Side chains at the interface of a minibinder and an actinomycete ATPase

The target was an ATPase from Actinomycetes, or possibly one domain of it. Its binding site was an arginine-rich surface of helices and loops beside a strand, with hydrophobic patches among the charges.

Target sequence: MDIRITSFGHLHGPRPADAHIVLDLRAHFRDPHWDSSLRTLNARDRKVIRAVRRTPGIRQLLAATVAQVQAYASGPGAAEHPLHIAVGCAGGRHRAGVTAYLLARRLRRRGHQVDLHHRDLHRPVVDRAAA

Starting binder sequence: QGESPLDLLLEFMEGILDEEVEDQALALFFAAAAGDKEAKKEFRELILKYAPEQLEDFEDFLNQ

Structure prediction before any mutation:
Amino acid sequence: MDIRITSFGHLHGPRPADAHIVLDLRAHFRDPHWDSSLRTLNARDRKVIRAVRRTPGIRQLLAATVAQVQAYASGPGAAEHPLHIAVGCAGGRHRAGVTAYLLARRLRRRGHQVDLHHRDLHRPVVDRAAA
Amino acid sequence: QGESPLDLLLEFMEGILDEEVEDQALALFFAAAAGDKEAKKEFRELILKYAPEQLEDFEDFLNQ
């Protein structure tokens, strides 16, 4: 099945309006202690990637999303209609980007045609302390 | 222009079945995207080790 995955930041604009599935990572997958720890780490640190991968519930979320995609792929319209999945966090960088990558890799391994788009990867960090 | 740099990373990782290599590749990719010159060098070396034929696909990303 043809699949588009878009990673995005809620602080940089609305969720993609045409998404069939939205993974909102803001509230349930943000560890305030983990976020504070990661602010001292640079973007190349392997610990940052492992922390995103090890966030409680992320593995279960990915597995559940794959199962949902398989349901769409079994539908009579699957050949004619691309599926769009949006993955969002506050800034649309590491958490959304890594989660979207991990989902895309799992779906490609299952034979899907996946196009991975990172909407907000290169956008400036928004200062949330003023809110 | 259809391919994002992370699409290219997905193609690179498709034949690699090692989570430690994947984590290393992701970490180097994000650091290189942020402009870290040492991460760009290390990412180039990782490509040369596992899939040297894909290096030219990453040249625009690595030379930004």

Every structure and outcome here came from a model's prediction, with nothing measured by experiment. Each design was made from the template, the best version of the 64-residue binder up to that point, and was compared with it.

Should D23→S/F30→A be made, the prediction ran, recognition of the target would deteriorate sharply. The binder's D23 had formed a salt bridge with target R53, while its F30 lay against target I49, H94, G97, V98 and L121. No reliable complex emerged, plausibly because a charge and a large hydrophobic surface disappeared together.

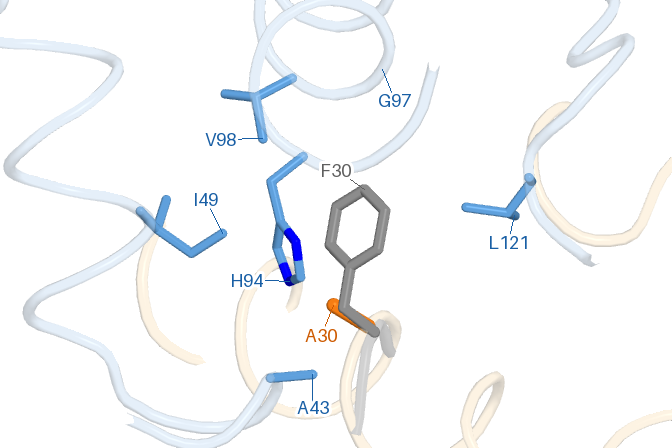
F30→A overlaid on the template's pose, with the old side chain gray, the new one orange, and target residues including H94, G97 and L121 blue. These views use one predicted model apiece and draw its polar contacts as dashes; a bond that most other predictions lack is treated as absent in the text.

When D7→E/L26→A/F30→P went into the binder, predicted affinity fell steeply, and the binding position became uncertain. Binder L26 had covered target I49 and Y101, which alanine would reach poorly. Proline removed the F30 ring and could also distort helix 2. Neither effect could be separated from lengthening D7, the partner of target R108.

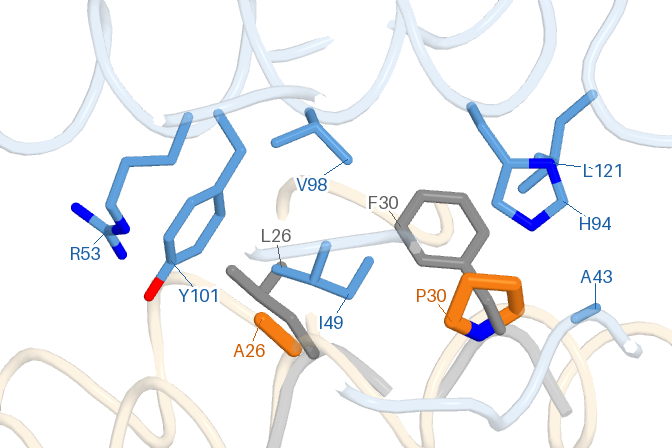
F30→P and L26→A on the template's pose, near target I49, H94 and Y101.

E22→S, compared with the template, was predicted to reduce affinity greatly. The glutamate in helix 2 had bridged target R53 and R105 and hydrogen-bonded to target Y101. This change alone left no dependable pose, suggesting that a short, neutral side chain could not sustain that network.

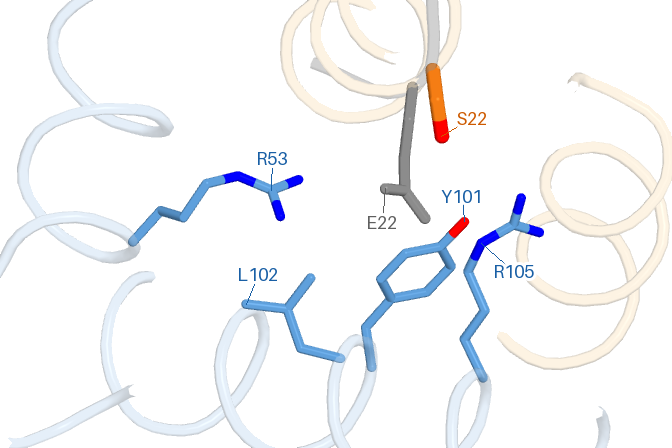
E22→S on the template's pose, beside target R53, Y101 and R105.

I judged L6→M, from the prediction, a big winner for binding. In helix 1, leucine had touched target L116 and H118, whereas methionine touched L116. Elsewhere, binder Q64 gained a hydrogen bond to target H122, and binder F30 lost target V98. Methionine's flexibility may have helped, though the contacts hardly explained so large a gain. This design became the template.

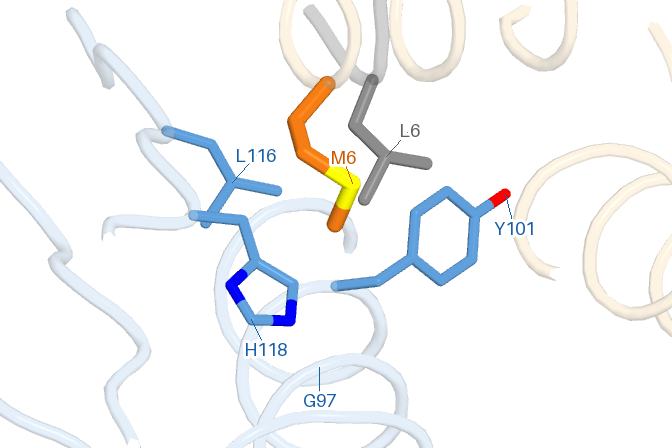
L6→M among target Y101, L116 and H118.

A pair of changes was made: M6→R/E20→D. The predicted outcome for binding was a decline. Arginine traded contact with target L116 for a salt bridge to D115, but approached the target's positive R4. Binder D20 gained a bridge to target R50, while binder S4 and D7 lost bonds to target L116 and R108, respectively. The new charge pairs apparently did not repay the disturbance along the strand.

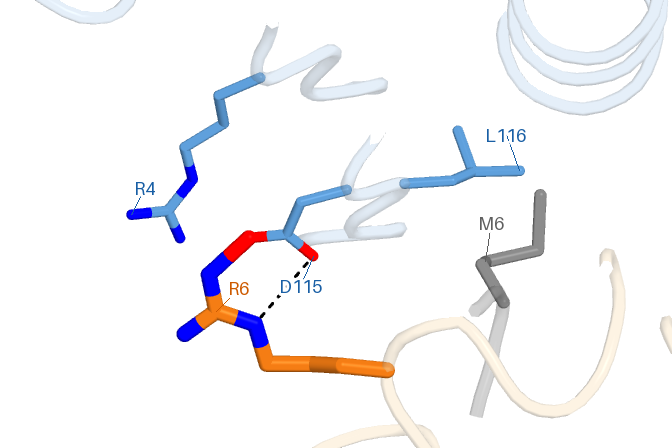
M6→R near target R4, D115 and L116, with the old binder laid onto the new pose.

There was reason to expect that E19→Q/D23→Q made binding much weaker. Both acids, in helix 2, had paired with target R53. Glutamine can hydrogen-bond but carries no charge, which may be why the binder could no longer be placed reliably.

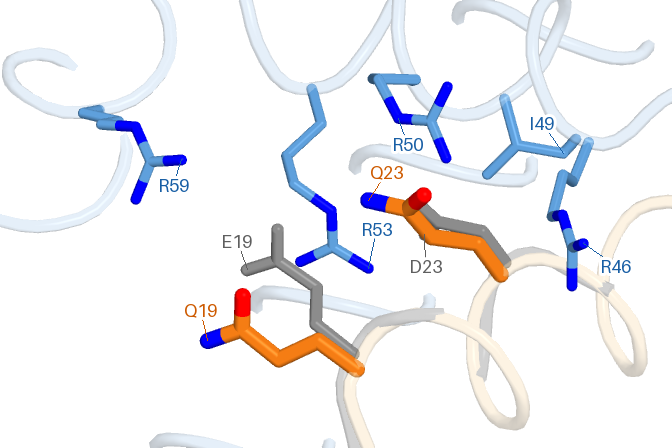
E19→Q and D23→Q on the template's pose, near target I49, R50 and R53.

Were L10→E/Q24→K/A33→G made, modelled recognition would deteriorate badly, with no trustworthy pose. Binder L10 had nestled among target Y101, A104, R105, R108 and L116, where burying a carboxylate was probably costly. Lysine also brought positive charge near target R46, and glycine removed a methyl group that had met target L121.

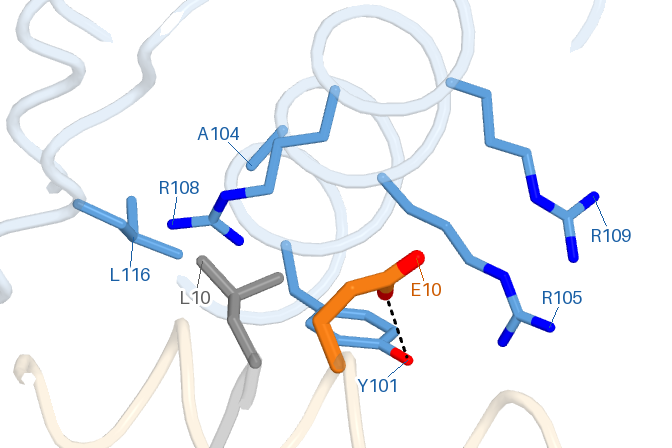
L10→E among target Y101, A104, R105, R108 and L116.

When D7→T/L17→D went into the binder, predicted affinity rose. Binder D7 had bridged target R108 but sat close to the target's negative D115. Threonine hydrogen-bonded to D115 instead and kept the bond to the target's L116 backbone, while binder E14 took up R108. Loop position 17 made no lasting contact before or after, so relief of repulsion seemed the likelier cause, although it was not isolated. Both changes entered the template.

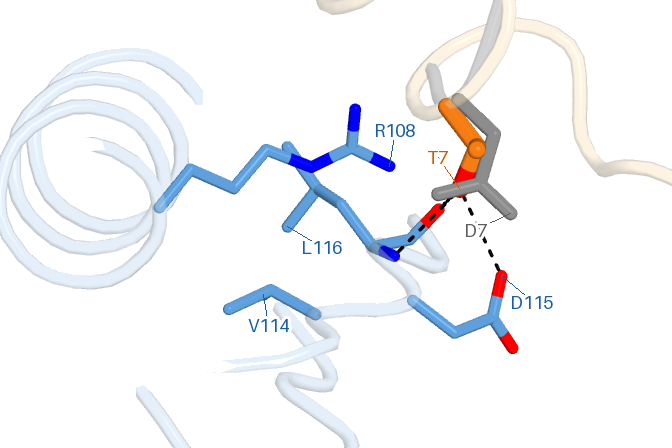
D7→T beside target R108, D115 and L116.

E19→L, set against the template, was predicted to reduce affinity. Leucine still rested on target R53 but could not form the glutamate's salt bridge. This part of helix 2 therefore seemed to benefit from charge beyond mere contact.

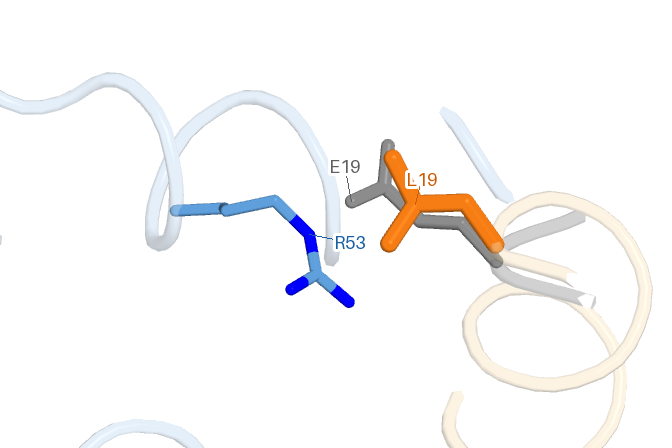
E19→L beside target R53.

I counted T7→I/A39→E a heavy loser for predicted binding. Isoleucine leaned on target D115 and L116 but lacked threonine's hydrogen bonds to them. In helix 3, glutamate lost the contact that alanine had made with target R44, and binder A27 parted from target R44 and I49. Placing an acid near an arginine did not guarantee a salt bridge.

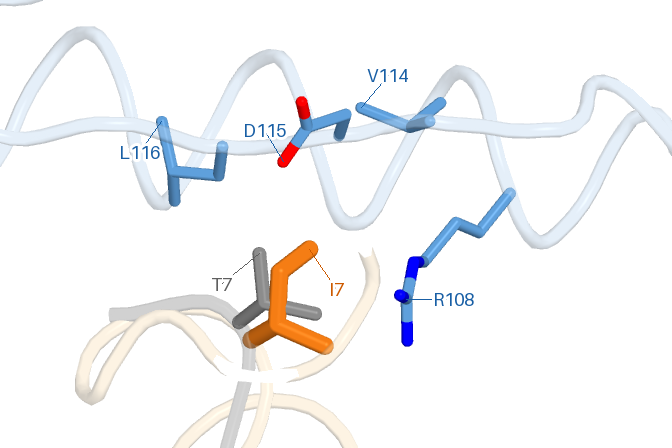
T7→I beside target V114, D115 and L116.

The binder received D23→N/A33→G, and the computed outcome for binding was a decline. Asparagine stayed against target I49, but a hydrogen bond replaced the salt bridge to R53. Glycine gave up target L121 for a backbone hydrogen bond to H122. Either trade could have been unfavorable, and glycine also tends to loosen helices.

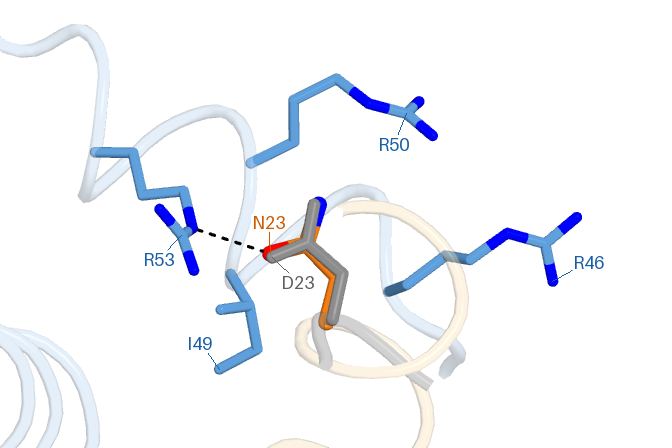
D23→N near target R46, I49 and R53.

There were grounds to expect that E19→Y/D23→E/F29→I made binding weaker. Tyrosine only grazed target R53, and the longer acid at position 23 switched to target R46 and R50, so neither position still bridged R53. Isoleucine scarcely reached target L121, which the phenylalanine had covered. Which arginine an acid engaged may thus have mattered.

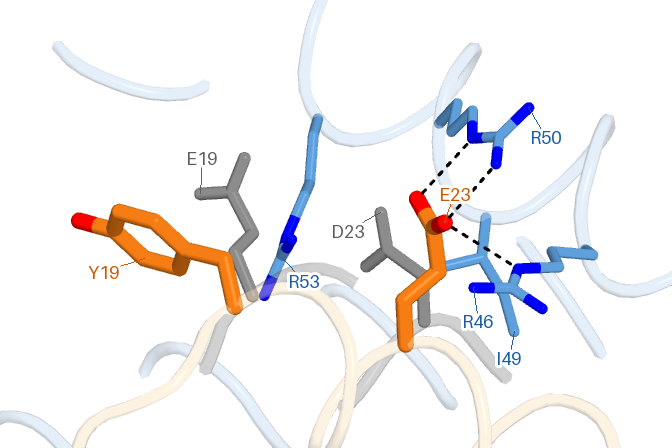
D23→E and E19→Y near target R46, R50 and R53.

Should I16→A/Q24→E/L28→D be made, the model indicated, recognition would deteriorate severely. Binder I16 and Q24 had merely brushed the target, while L28 lay against target R44. No credible pose resulted, and those modest contacts did not explain why. Losing hydrophobic side chains might have destabilized the binder's own fold.

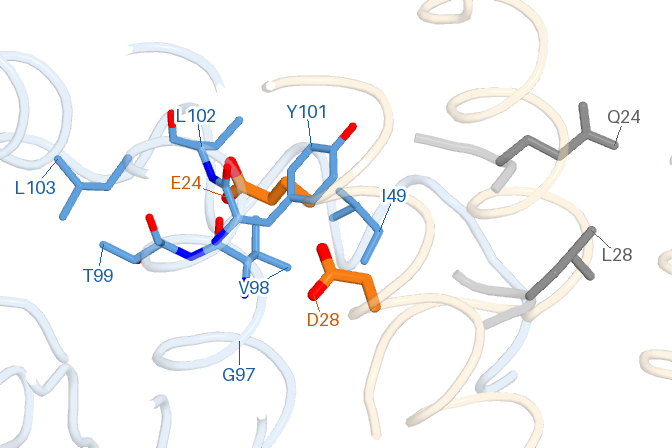
L28→D and Q24→E on the template's pose, with target residues including I49, V98 and Y101.

When L9→F/E11→N/E20→R went into the binder, computed affinity rose. In helix 1, phenylalanine kept leucine's contact with target Y101 while offering an aromatic face, and asparagine hydrogen-bonded to target R108, which glutamate had hardly reached. Arginine lay against target R46, replacing a salt bridge with like charges, and binder D17 gained a bridge to target R105. No single change could take the credit, and all three entered the template.

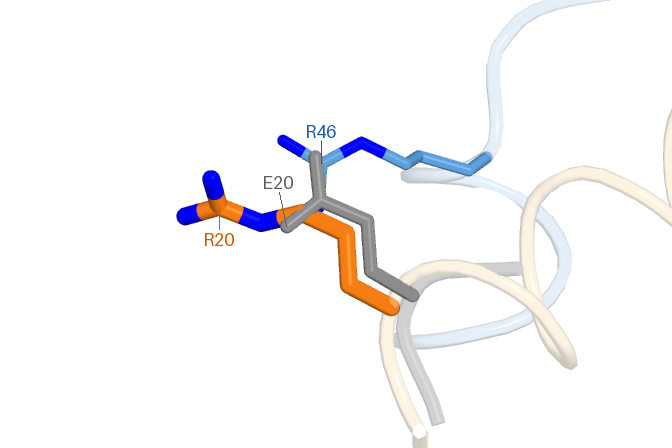
E20→R beside target R46.

R20→E/F30→V/E38→D, compared with the template, was predicted to reduce affinity greatly. The F30 ring had reached target H94, G97 and L121, whereas valine made no lasting contact. The new acids at positions 20 and 38 only skimmed target R46 and R44, respectively. Since earlier templates had tolerated E20, and E38 was shortened only slightly, the missing ring was the leading suspect.

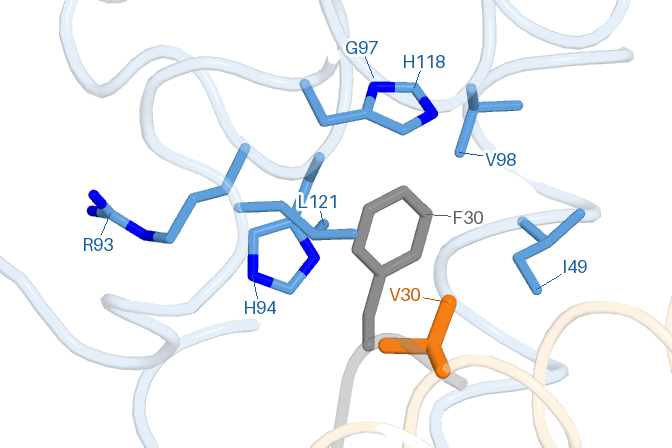
F30→V near target H94, G97 and L121.

I rated E22→F/A33→N a heavy loser for modelled binding, with no convincing complex. Phenylalanine could not replace the glutamate's bonds to target R53, R105 and Y101, and asparagine added polar bulk near target L121. As with serine at position 22, the lost carboxylate offered a likely explanation.

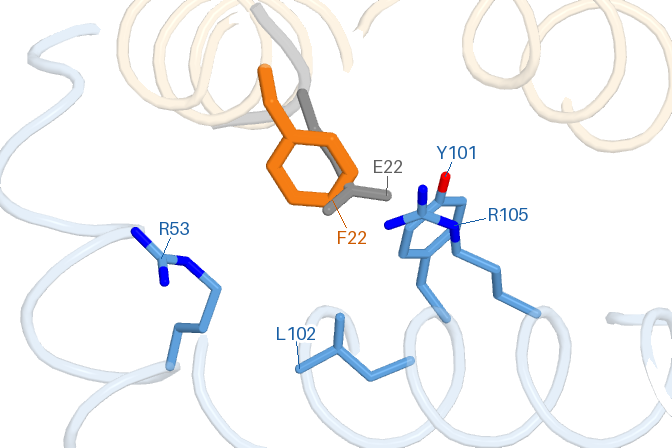
E22→F among target R53, Y101 and R105.

A set of changes was made: F9→S/I16→A/R20→W. The predicted outcome for binding was a steep decline, with the pose left unresolved. Serine removed the ring against target Y101, probably an important loss. Binder I16 had bonded to target R105 through its backbone, which alanine could in principle preserve, and the effect of tryptophan near target R46 remained unclear.

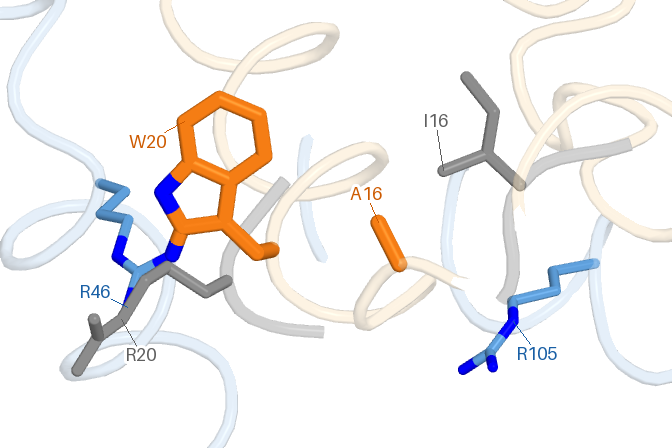
R20→W and I16→A with target R46 and R105.

There was reason to expect that M6→V/E22→R made binding far weaker. Methionine had stretched along target L116, H117 and H118, a long span for valine. Arginine put positive charge where glutamate had joined target R53 and R105, so repulsion plausibly contributed to the lack of a settled pose.

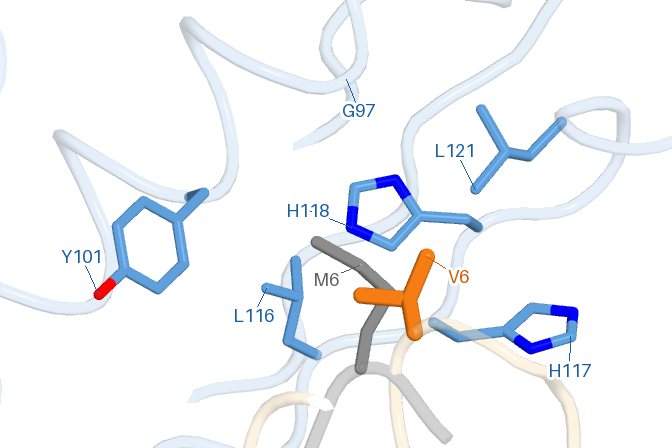
M6→V beside target L116, H117 and H118.

Were N11→W/I16→Y/D23→L made, predicted recognition would deteriorate sharply. Tryptophan replaced a hydrogen-bond partner of target R108, tyrosine enlarged the loop residue beside target R105, and leucine removed an acid paired with target R53. With no reliable complex to inspect, crowding could not be distinguished from lost polar bonds.

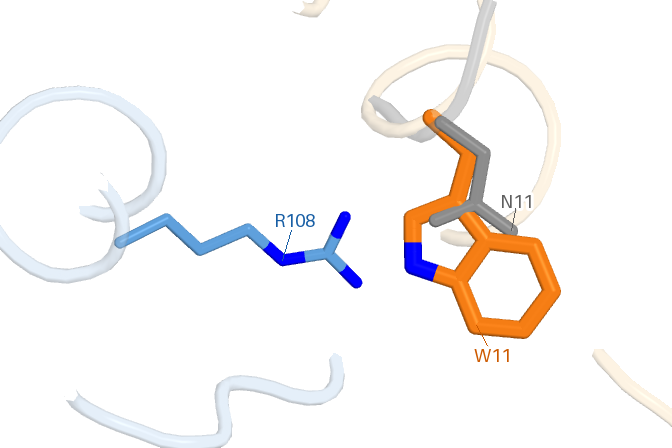
N11→W on the template's pose, beside target R108.

The best design overall carried L6→M/D7→T/L9→F/E11→N/L17→D/E20→R and was predicted to bind far better than the start, through a confidently modelled interface.

Final binder sequence: QGESPMTLFLNFMEGIDDERVEDQALALFFAAAAGDKEAKKEFRELILKYAPEQLEDFEDFLNQ

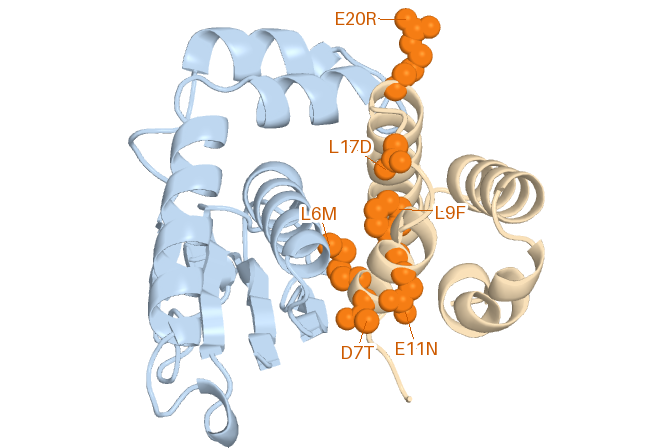
The whole final complex, with the target pale blue, the binder pale orange, and side chains that differ from the start as orange spheres.

The predictions favored acids at binder positions 19, 22 and 23, facing target R53, with E22 also engaging target R105 and Y101. Single changes supported E22 and E19, while the case for D23 rested on combined changes. Along the target strand, they favored methionine at binder position 6 and a small, neutral hydrogen-bonding residue at 7. Combined changes also pointed to hydrophobic side chains at binder positions 9, 10 and 26 around target Y101, and a large ring at 30 against target H94, G97 and L121.

By the same predictions, the things to avoid were neutralizing or reversing those acids, shrinking the hydrophobic side chains, putting charge at binder positions 6 or 10, and giving up the hydrogen bonds to the target strand.